# Reading an Interface: A Three-Helix Minibinder on a DUF2977 Domain Protein

Our target today is a DUF2977 domain-containing protein from Staphylococcus, and our binder is a small protein of three helices. Everything here is computed, not measured: a structure prediction model poses each complex, and how it scores the interface decides each call on binding.

The target: MQILVKDKYIVSYAQVGGVKDGIDIDGTTIPNDFFDSFEPNKYLYVNGIVISNEDYKENTGVYTPSNVELQMASTQMQLTKTAVQLHATQKELANMVLEDSKKDERIQILEQQQASTLLEIAKLKGGK

The starting design: SDEEKRRTAALIIQEILSLTSELAEVIVEIKETDDPEEKRELKAEAARINNRIANAYAQLLMVLIGGDADKLANTRRFFKRIGEALLAGV

Co-folded model of the target and the binder:
């Protein structure tokens, strides 16, 4: 993986494709929470080691997205909503298949009970 | 080269799709969970996945359009906030 370092601060990382002017690092030497908790400037690159920035303050600055960023964000929101619906539908389908299988088992049991009852009736008729 | 950019972008898009599928799975679990402790843990997992998605979009745009470190950070923050808004509605 590569990281982009600006004056000891890690401002970006790439797991795929690299980053311009990036530094190659061994992912096994980074904090366990790095990928999950990463924010620009939240981590430092000091003496070949990635450490936490204890003075980190969240950036609240104003940013106006470009039209491309707005379109990609809209696409990601639609993708996420569609993926949620797909996953929910797939789970519902699986449940319906399981319930149908249970109905088949109950029908088979009832058919066996009916056969036993008819056989018992036939025995009573034959025995007089 | 443009061919290398397309190849790298395709890999990042695959990463985004995989992460989005994971996020969707967690969102479904959040909706099905009544236990407040379990729901809180699932929301934290969703937030962690969203953080990775935001980084992937920033890398994707850097590959396709370019930009400096400040642009990367701002793009990443924008996508993170968009995902947070989506998760707040769950």
């Amino acid at each position: 993986m590569q990281i982009l370092v600006k004056d000891k601060y890690i401002v970006s990382y790439a797991q795929v494709g690299g980053v311009k002017d990036g530094i190659d690092i061994d992912g096994t030497t980074i904090p366990n929470d790095f990928f999950d908790s990463f924010e620009p400037n939240k981590y430092l690159y000091v003496n070949g080691i990635v450490i936490s920035n204890e003075d980190y303050k969240e950036n609240t600055g104003v940013y106006t997205p470009s039209n491309v960023e707005l379109q990609m964000a809209s696409t990601q929101m639609q993708l996420t909503k569609t993926a949620v619906q797909l996953h929910a539908t797939q789970k519902e389908l699986a449940n319906m298949v399981l319930e149908d299988s249970k109905k088949d088992e109950r029908i088979q049991i009832l058919e066996q009970q009916q056969a036993s009852t008819l056989l018992e009736i036939a025995k009573l008729k034959g025995g007089k | 080269s443009d061919e290398e950019k397309r190849r790298t972008a395709a890999l990042i898009i695959q990463e985004i799709l995989s992460l989005t599928s994971e996020l969707a799975e967690v969102i479904v679990e959040i909706k099905e969970t009544d236990d407040p402790e379990e729901k809180r843990e699932l929301k934290a997992e969703a937030a962690r996945i969203n953080n990775r998605i935001a980084n992937a979009y920033a890398q994707l745009l850097m590959v396709l359009i370019g930009g400096d470190a400040d642009k990367l950070a701002n793009t990443r923050r924008f996508f993170k906030r968009i995902g947070e808004a989506l998760l707040a509605g769950v």

Let's see how the starting design is modelled to sit. Binder helix 1 runs along the target's long helix, with L17 and T20 near the target's L79 and T80, V28 near V84, H87 and A88, and E32 paired with the oppositely charged K91.

Helix 2 crosses two regions. R52 pairs with the target's D36, N55 hydrogen-bonds to Y13, and Y57 packs on M72 and Q76 while hydrogen-bonding to Q76. Helix 3 covers the rest: F78 packs against the target's Y63, P65, E69 and A73, F79 sits over E69, M72 and A73, and R76 and K80 both pair with E39.

We now change this protein a few residues at a time. Each variant is compared with the working design, the best one so far, and replaces it only if it is predicted to bind better.

## Variant 1: Y57F, F78M, F79L

Annotation for the binder: Y57F, F78M and F79L together are predicted to make it bind the target worse. The working design stays as it is.

On helix 2, F57 still packs on the target's M72 and Q76 and adds L79, but the hydrogen bond to Q76 is gone. On helix 3, M78 keeps Y63 and E69 and loses P65 and A73. L79 of the binder gives up E69, though its backbone now hydrogen-bonds to Q76. Losing aromatic surface at 78 probably hurts, but three mutations share this result.

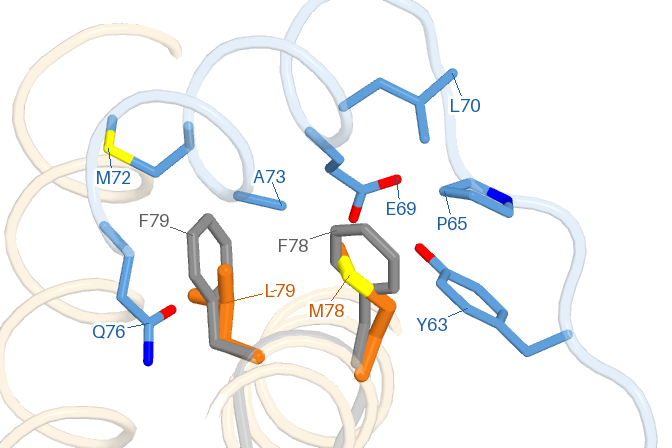
Close-up of F78M and F79L near target residues Y63, P65, E69, M72, A73 and Q76, with the old side chains gray, the new ones orange and the target blue. Dashes in these pictures mark polar contacts in a single prediction; the text counts only contacts that most of the models share.

## Variant 2: E25D, I27V, F78K

E25D, I27V and F78K are expected to render the binder far less potent than the working design, so none is kept.

Before the change, E25 rests on the target's H87, I27 on V84, and F78 on Y63, P65, E69 and A73. Afterwards the model can't place any of the new side chains against the target with confidence. Lysine could in principle pair with E69, but a charged chain is likely a poor substitute for phenylalanine's broad, greasy ring. E25D and I27V are gentler swaps on helix 1, yet we can't separate their share.

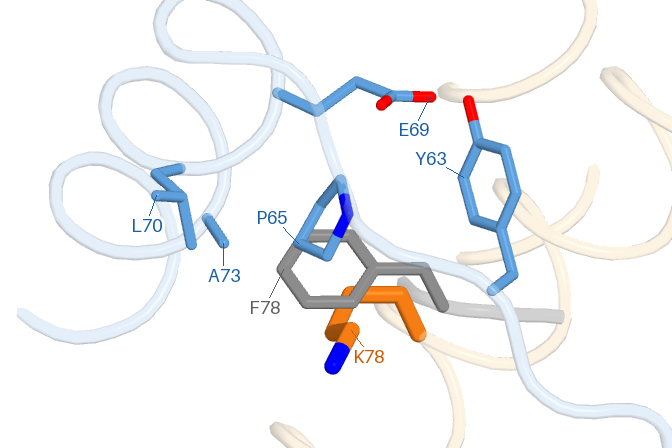
Close-up of F78K with target residues Y63, P65, E69 and A73.

## Variant 3: R48K, R76H

Flag on R48K with R76H: a possible affinity gain, by the model's reckoning. Both mutations enter the working design.

K48, on helix 2, packs on the target's D36 just as R48 does, and keeps the positive charge. The bigger change is on helix 3. R76 packs on F38, E39 and P40, pairs with E39 and hydrogen-bonds to the backbone of F38. H76 keeps only the packing on F38 and P40. So we see polar contacts lost and a better prediction, which these contacts alone don't explain. Perhaps the flat histidine ring simply suits F38 and P40.

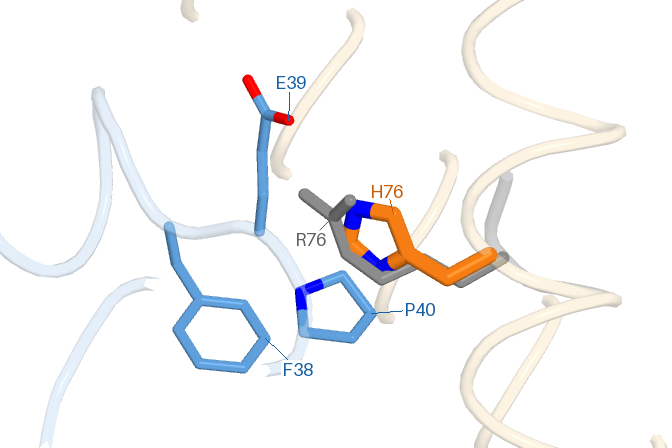
Close-up of R76H beside target residues F38, E39 and P40.

## Variant 4: A24G, M62Y, L86F

For the variant carrying A24G, M62Y and L86F, the predicted strength of binding grows. All three mutations join the working design.

G24, on helix 1, now only grazes the target's A83, V84 and H87, where A24 packs on the first two. On helix 2, M62 has no lasting partner, while Y62 packs on L4 and V19. Near the end of helix 3, F86 swaps M77 for K81 and keeps T80. The new tyrosine contacts plausibly help, since they reach a patch that residue 62 didn't use before, but the mutations arrive together.

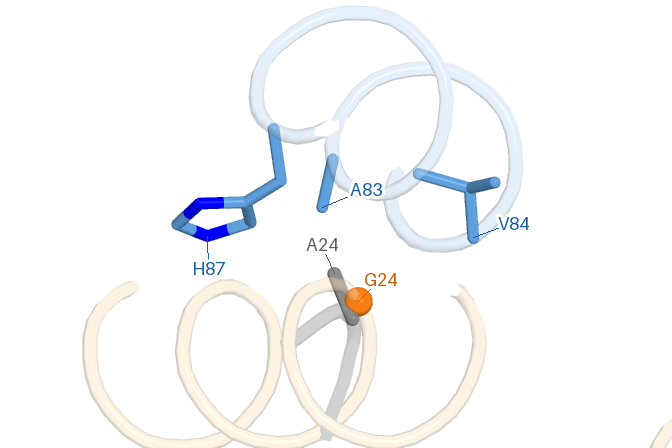
Close-up of A24G near target residues A83, V84 and H87.

## Variant 5: I12L, L72S

With I12L and L72S, the interface with the target is predicted to bind about the same, so the working design is unchanged.

I12, on helix 1, has only a glancing contact with the target's V16, and L12 has none. On helix 3, L72 packs on L4 and S12, while the small S72 merely brushes them. Elsewhere, D70 of the binder forms a salt bridge with the target's K6, which may offset the packing that serine gives up.

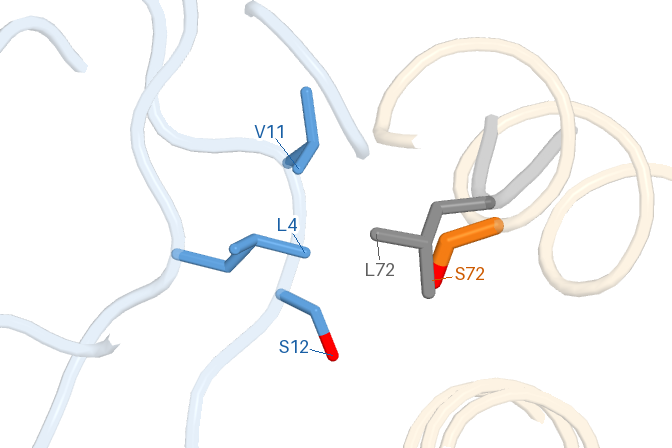
Close-up of L72S with target residues L4, V11 and S12.

## Variant 6: I65Y, K71Q

Annotation for the binder: I65Y and K71Q are predicted to leave it binding the target about as well as before. Neither is adopted.

I65, on helix 2, has no settled contact in the working design, and Y65 packs on the target's V68. On helix 3, K71 hydrogen-bonds to Y63 and pairs with E69, and Q71 does neither. The larger tyrosine may make up for the lost charge pair, though a combined result can't show that.

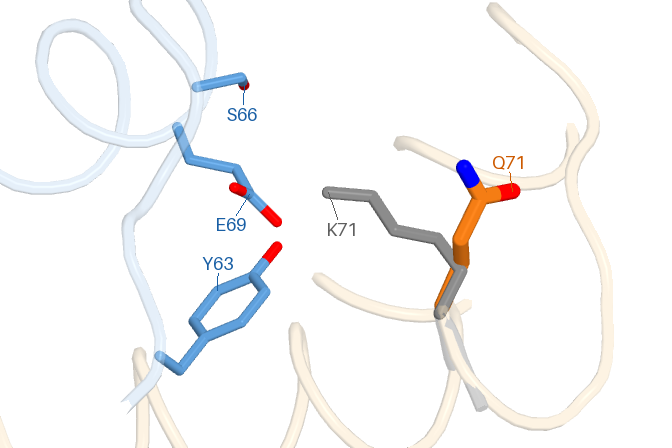
Close-up of K71Q near target residues Y63, S66 and E69.

## Variant 7: R77K, F79L, K80N

R77K, F79L and K80N may render the binder less potent than the working design, according to the model. We don't carry them on.

All three sit on helix 3. R77 packs on the target's N59 and hydrogen-bonds to the backbone of P40, whereas K77 puts all its contacts on N59. L79 packs on M72 and A73, the same partners F79 has. N80 is the clearest loss: K80 packs on E39 and forms a salt bridge with it, and neutral asparagine leaves that acid unpaired. That probably contributes to the drop.

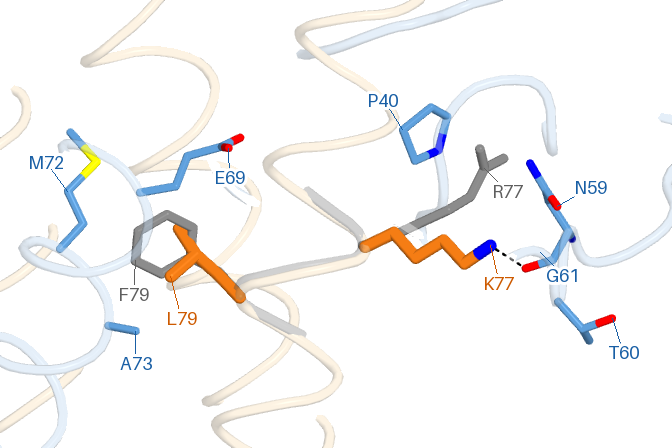
Close-up of R77K and F79L near target residues P40, N59, G61, M72 and A73.

## Variant 8: Y57F, F78P

Flag on Y57F with F78P: a possible affinity loss, and a large one in the prediction. The working design stands.

F57 packs on the target's M72 but loses both its packing on Q76 and the hydrogen bond to it. P78 still touches Y63 and P65, and no longer reaches E69 or A73. Proline is also known for disrupting helices, and residue 78 lies within helix 3, so strain there is a reasonable suspicion. The two mutations remain tied together.

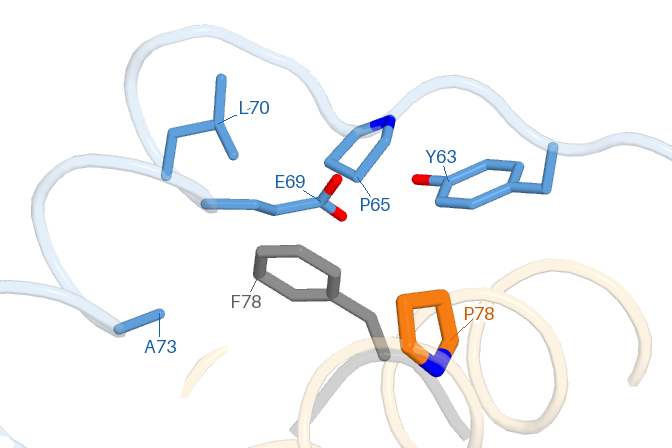
Close-up of F78P with target residues Y63, P65, E69 and A73.

## Variant 9: E25K, F78M, K80H

For the variant with E25K, F78M and K80H, the modelled strength of binding shrinks. None of the mutations is kept.

K25, on helix 1, packs on the target's H87 as E25 does, despite the reversed charge. M78 holds on to Y63, P65 and E69 but misses A73. H80 loses contact with E39 altogether, where K80 has both packing and a salt bridge. The lost charge pair is a likely part of the cost, alongside the thinner cover at 78.

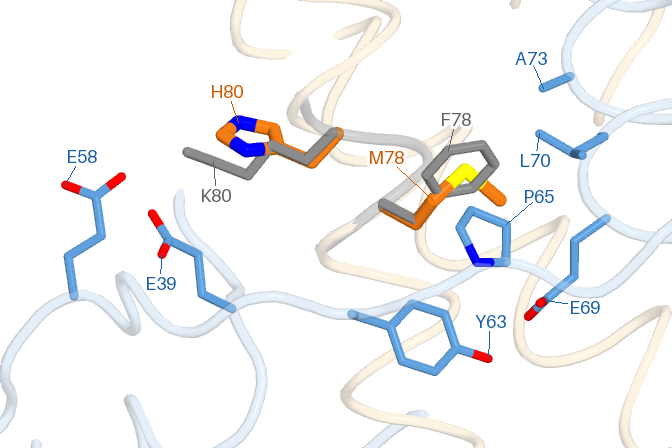
Close-up of F78M and K80H near target residues E39, E58, Y63, P65, E69 and A73.

## Variant 10: N51Y, A69V, A73G

With N51Y, A69V and A73G, the interface is predicted to bind no differently, give or take, and the working design carries on without them.

On helix 2, N51 hydrogen-bonds to the backbone of the target's D36. Y51 drops that bond and packs across D36, S37, F38 and E39. On helix 3, V69 keeps A69's packing on K6 and V11, and G73 only skims P40, where A73 packs. Extra surface at 51 may balance what is lost at 73.

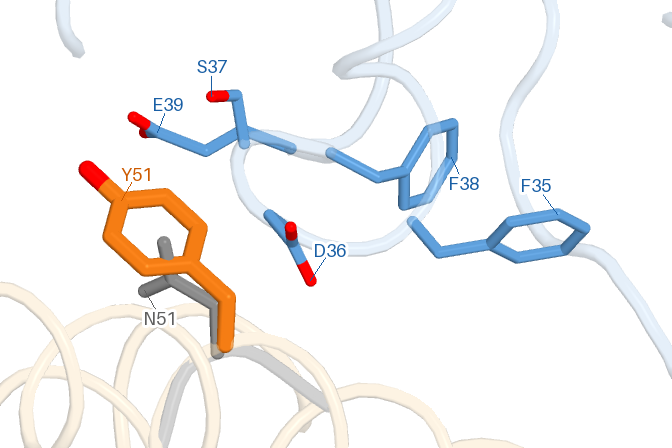
Close-up of N51Y with target residues F35, D36, S37, F38 and E39.

## Variant 11: N55L, Y57F, L72M

Annotation for the binder: N55L, Y57F and L72M are predicted to make it bind the target worse. We leave them behind.

N55 hydrogen-bonds to the target's S12 and to the backbone of Y13, and packs on Y13. L55 packs on Y13 and F38 but can't make those bonds. F57 packs on M72 and Q76 without the hydrogen bond to Q76, and M72 of the binder keeps S12 while losing L4. A greasy side chain probably fits poorly beside polar groups that want a partner.

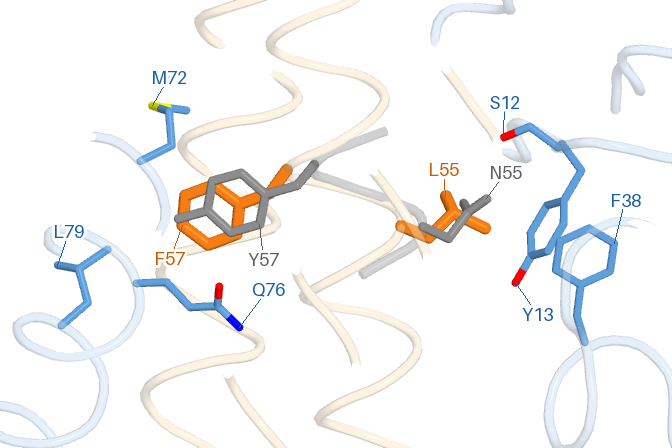
Close-up of N55L and Y57F near target residues S12, Y13, F38, M72, Q76 and L79.

## Variant 12: Y57Q, Y62M, L72M

Y57Q, Y62M and L72M may render the binder less potent than the working design, the model suggests, and it keeps its own residues.

Q57 does hydrogen-bond to the target's Q76, but packs only on M72. M62 has no settled partner, so the contact Y62 makes with L4 and V19 disappears. M72 of the binder packs on V11 and S12 rather than L4 and S12. Both tyrosines give up aromatic surface here, which likely matters, though we can't weigh one against the other.

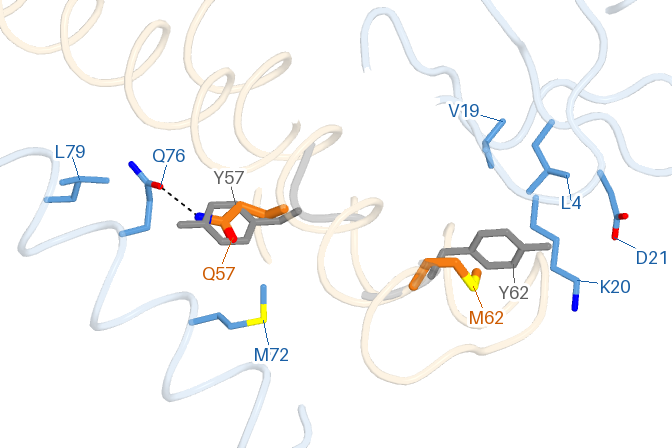
Close-up of Y57Q and Y62M near target residues L4, V19, K20, M72 and Q76.

## Variant 13: E32D, N74M

Flag on E32D with N74M: a possible affinity loss, as computed. Neither mutation is retained.

D32, on helix 1, keeps the salt bridge to the target's K91 but not the packing, which fits its shorter side chain. On helix 3, M74 packs on Y63 just as N74 does. Away from the mutations, R81 loses its hydrogen bond to the backbone of N59. The direct contacts change little, so they explain the result only in part.

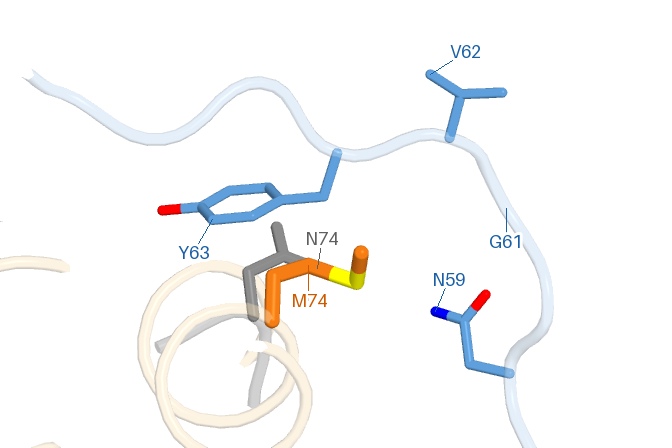
Close-up of N74M with target residues N59, G61, V62 and Y63.

## Variant 14: N55S, K71R

For the variant with N55S and K71R, the predicted strength of binding shrinks, so the working design is untouched.

S55 still packs on the target's Y13, but the hydrogen bonds to S12 and to the backbone of Y13 are gone. On helix 3, R71 has the same charge as K71, yet loses contact with both Y63 and E69. Serine is polar but shorter than asparagine, and may not reach the same partners.

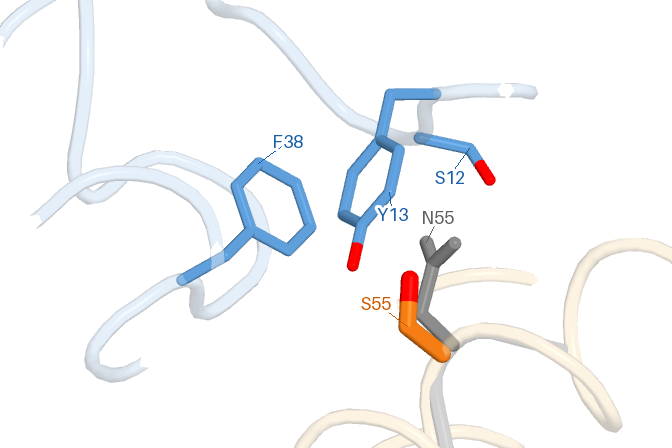
Close-up of N55S beside target residues S12, Y13 and F38.

## Variant 15: K31M, N51R, A73M

With K31M, N51R and A73M, the interface with the target is predicted to bind better. All three mutations enter the working design.

On helix 1, K31 barely meets the target's V84, and M31 packs on it. On helix 2, R51 keeps N51's hydrogen bond to the backbone of D36 and adds packing on S37 and E39. On helix 3, M73 holds P40 and reaches V11. Longer side chains plausibly cover more of the target at each position, but we can't say which matters most.

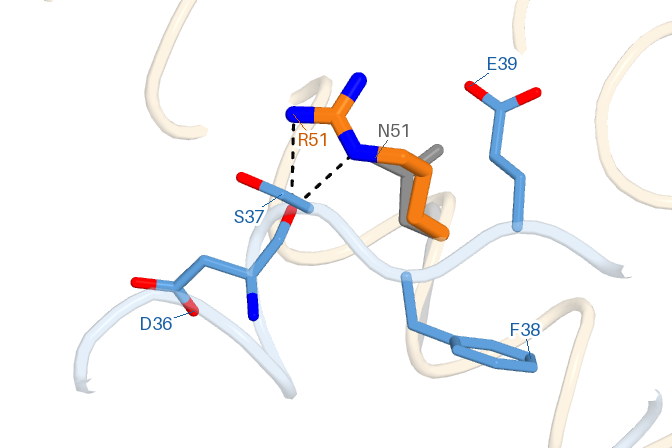
Close-up of N51R with target residues D36, S37, F38 and E39.

## Variant 16: I65Y, M73A

Annotation for the binder: I65Y and M73A are predicted to leave its binding about the same. The working design keeps I65 and M73.

Y65 again packs on the target's V68, where I65 has no steady contact. A73 returns to packing on P40 alone, without V11. The gain at one position may cancel the loss at the other, or neither may count for much.

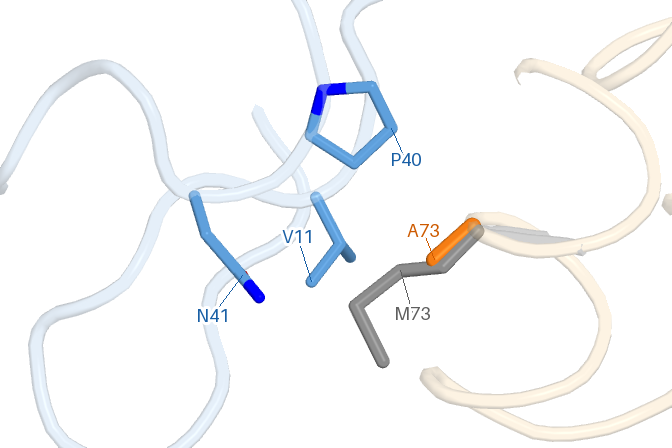
Close-up of M73A near target residues V11, P40 and N41.

## Variant 17: T8D, R51N, K71Q

T8D, R51N and K71Q may render the binder less potent than the working design, on the model's estimate. They are not carried forward.

D8, on helix 1, loses T8's faint touch on the target's G17 and G18. N51 hydrogen-bonds to the backbones of D36 and F38 but gives up the packing on S37 and E39. Q71 hydrogen-bonds to Y63 and E69, without K71's salt bridge. Two positive charges leave an area with acidic target residues, which may well weaken the fit.

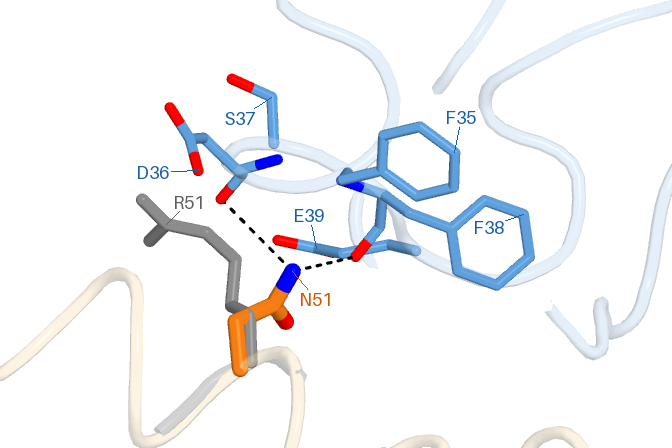
Close-up of R51N near target residues F35, D36, S37, F38 and E39.

## Variant 18: R51N, N55A

Flag on R51N with N55A: a possible affinity loss, and again the predicted drop is large. The working design holds.

N51 behaves as in the previous variant, trading packing on the target's S37 and E39 for a hydrogen bond to the backbone of F38. A55 packs on Y13 but has no polar group in its side chain, so the hydrogen bonds to S12 and to the backbone of Y13 vanish. That loss is a likely contributor, though R51N comes with it.

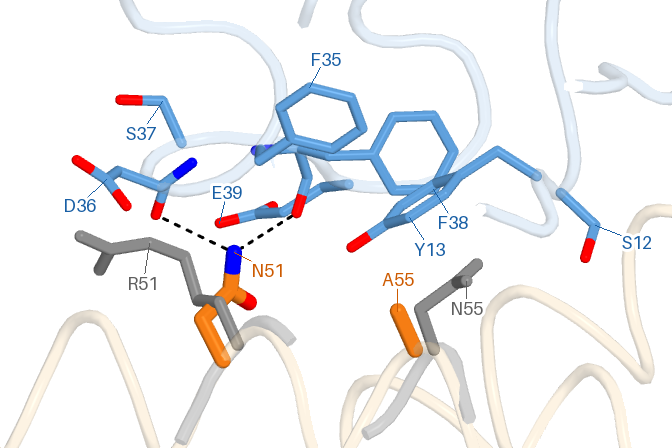
Close-up of R51N and N55A near target residues S12, Y13, D36, S37, F38 and E39.

## Variant 19: V28I, Q59T, Y62R

For the variant with V28I, Q59T and Y62R, the predicted strength of binding more or less persists. The working design does not change.

I28, on helix 1, keeps the target's V84 and A88 but not H87. T59 hydrogen-bonds to the backbone of Y13, giving up Q59's bond to S12 and its packing on Y13 and A14. R62 keeps L4 and the hydrogen bond to the backbone of K20, loses V19, and forms a salt bridge with D21. That new charge pair may make up for the lost tyrosine surface.

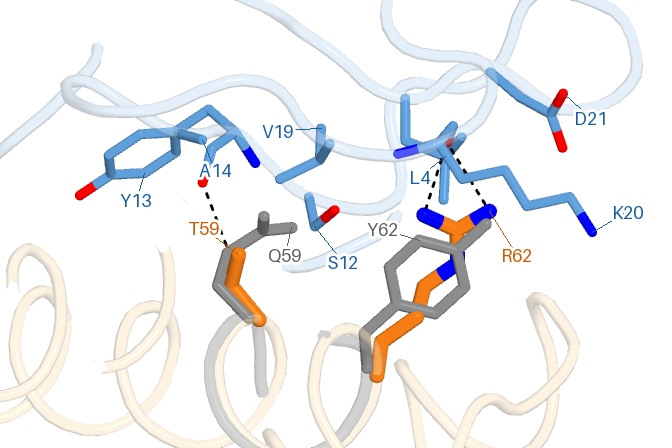
Close-up of Y62R and Q59T near target residues L4, S12, Y13, A14, V19, K20 and D21.

## Where We End Up

The best design overall is the one that took on K31M, N51R and A73M, on top of R48K, R76H, A24G, M62Y and L86F. It is predicted to bind far better than the starting design.

The final design: SDEEKRRTAALIIQEILSLTSELGEVIVEIMETDDPEEKRELKAEAAKINRRIANAYAQLLYVLIGGDADKLMNTHRFFKRIGEAFLAGV

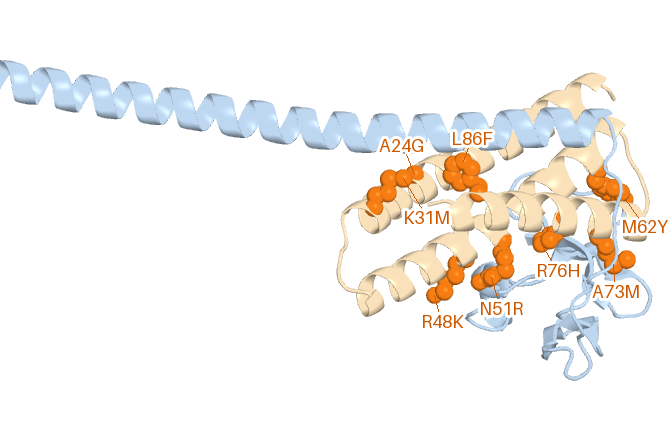
The whole final complex, with the target pale blue, the binder pale orange, and the side chains that differ from the start shown as orange spheres.

## What This Target Wants from a Binder

The predictions favor a large aromatic side chain at binder position 78, over the target's Y63, P65, E69 and A73. Methionine, lysine and proline all appear in variants that fall, with the large drops for lysine and proline. Position 57 favors tyrosine, which both packs on M72 and Q76 and hydrogen-bonds to Q76; phenylalanine and glutamine each manage only part of that.

Position 55 favors asparagine, whose side chain hydrogen-bonds to S12 and the backbone of Y13. Leucine, serine and alanine all lose those bonds, and all come with weaker predictions. Position 80 favors lysine, facing the acidic E39 and E58. These mutations always had company, so the patterns are suggestive rather than proven.

Around the target's D36 to P40, the model does well with a long arginine at 51 and a histidine at 76. Position 62 favors a side chain that reaches L4 and the loop beyond V19: tyrosine does, and arginine holds level in its one combination, while methionine loses the contact.

Some positions look forgiving. I65Y leaves the prediction level both times, and so does trimming 73 back to alanine alongside it. Position 71 stays unsettled, since glutamine is level in one combination and worse in another.

What to avoid, then, is shrinking or charging the aromatic at 78, putting proline there, stripping the polar group from 55, or leaving E39 without its positive partner. And a longer list of contacts isn't a guarantee: R76H gives up polar contacts in a variant that is still predicted to improve.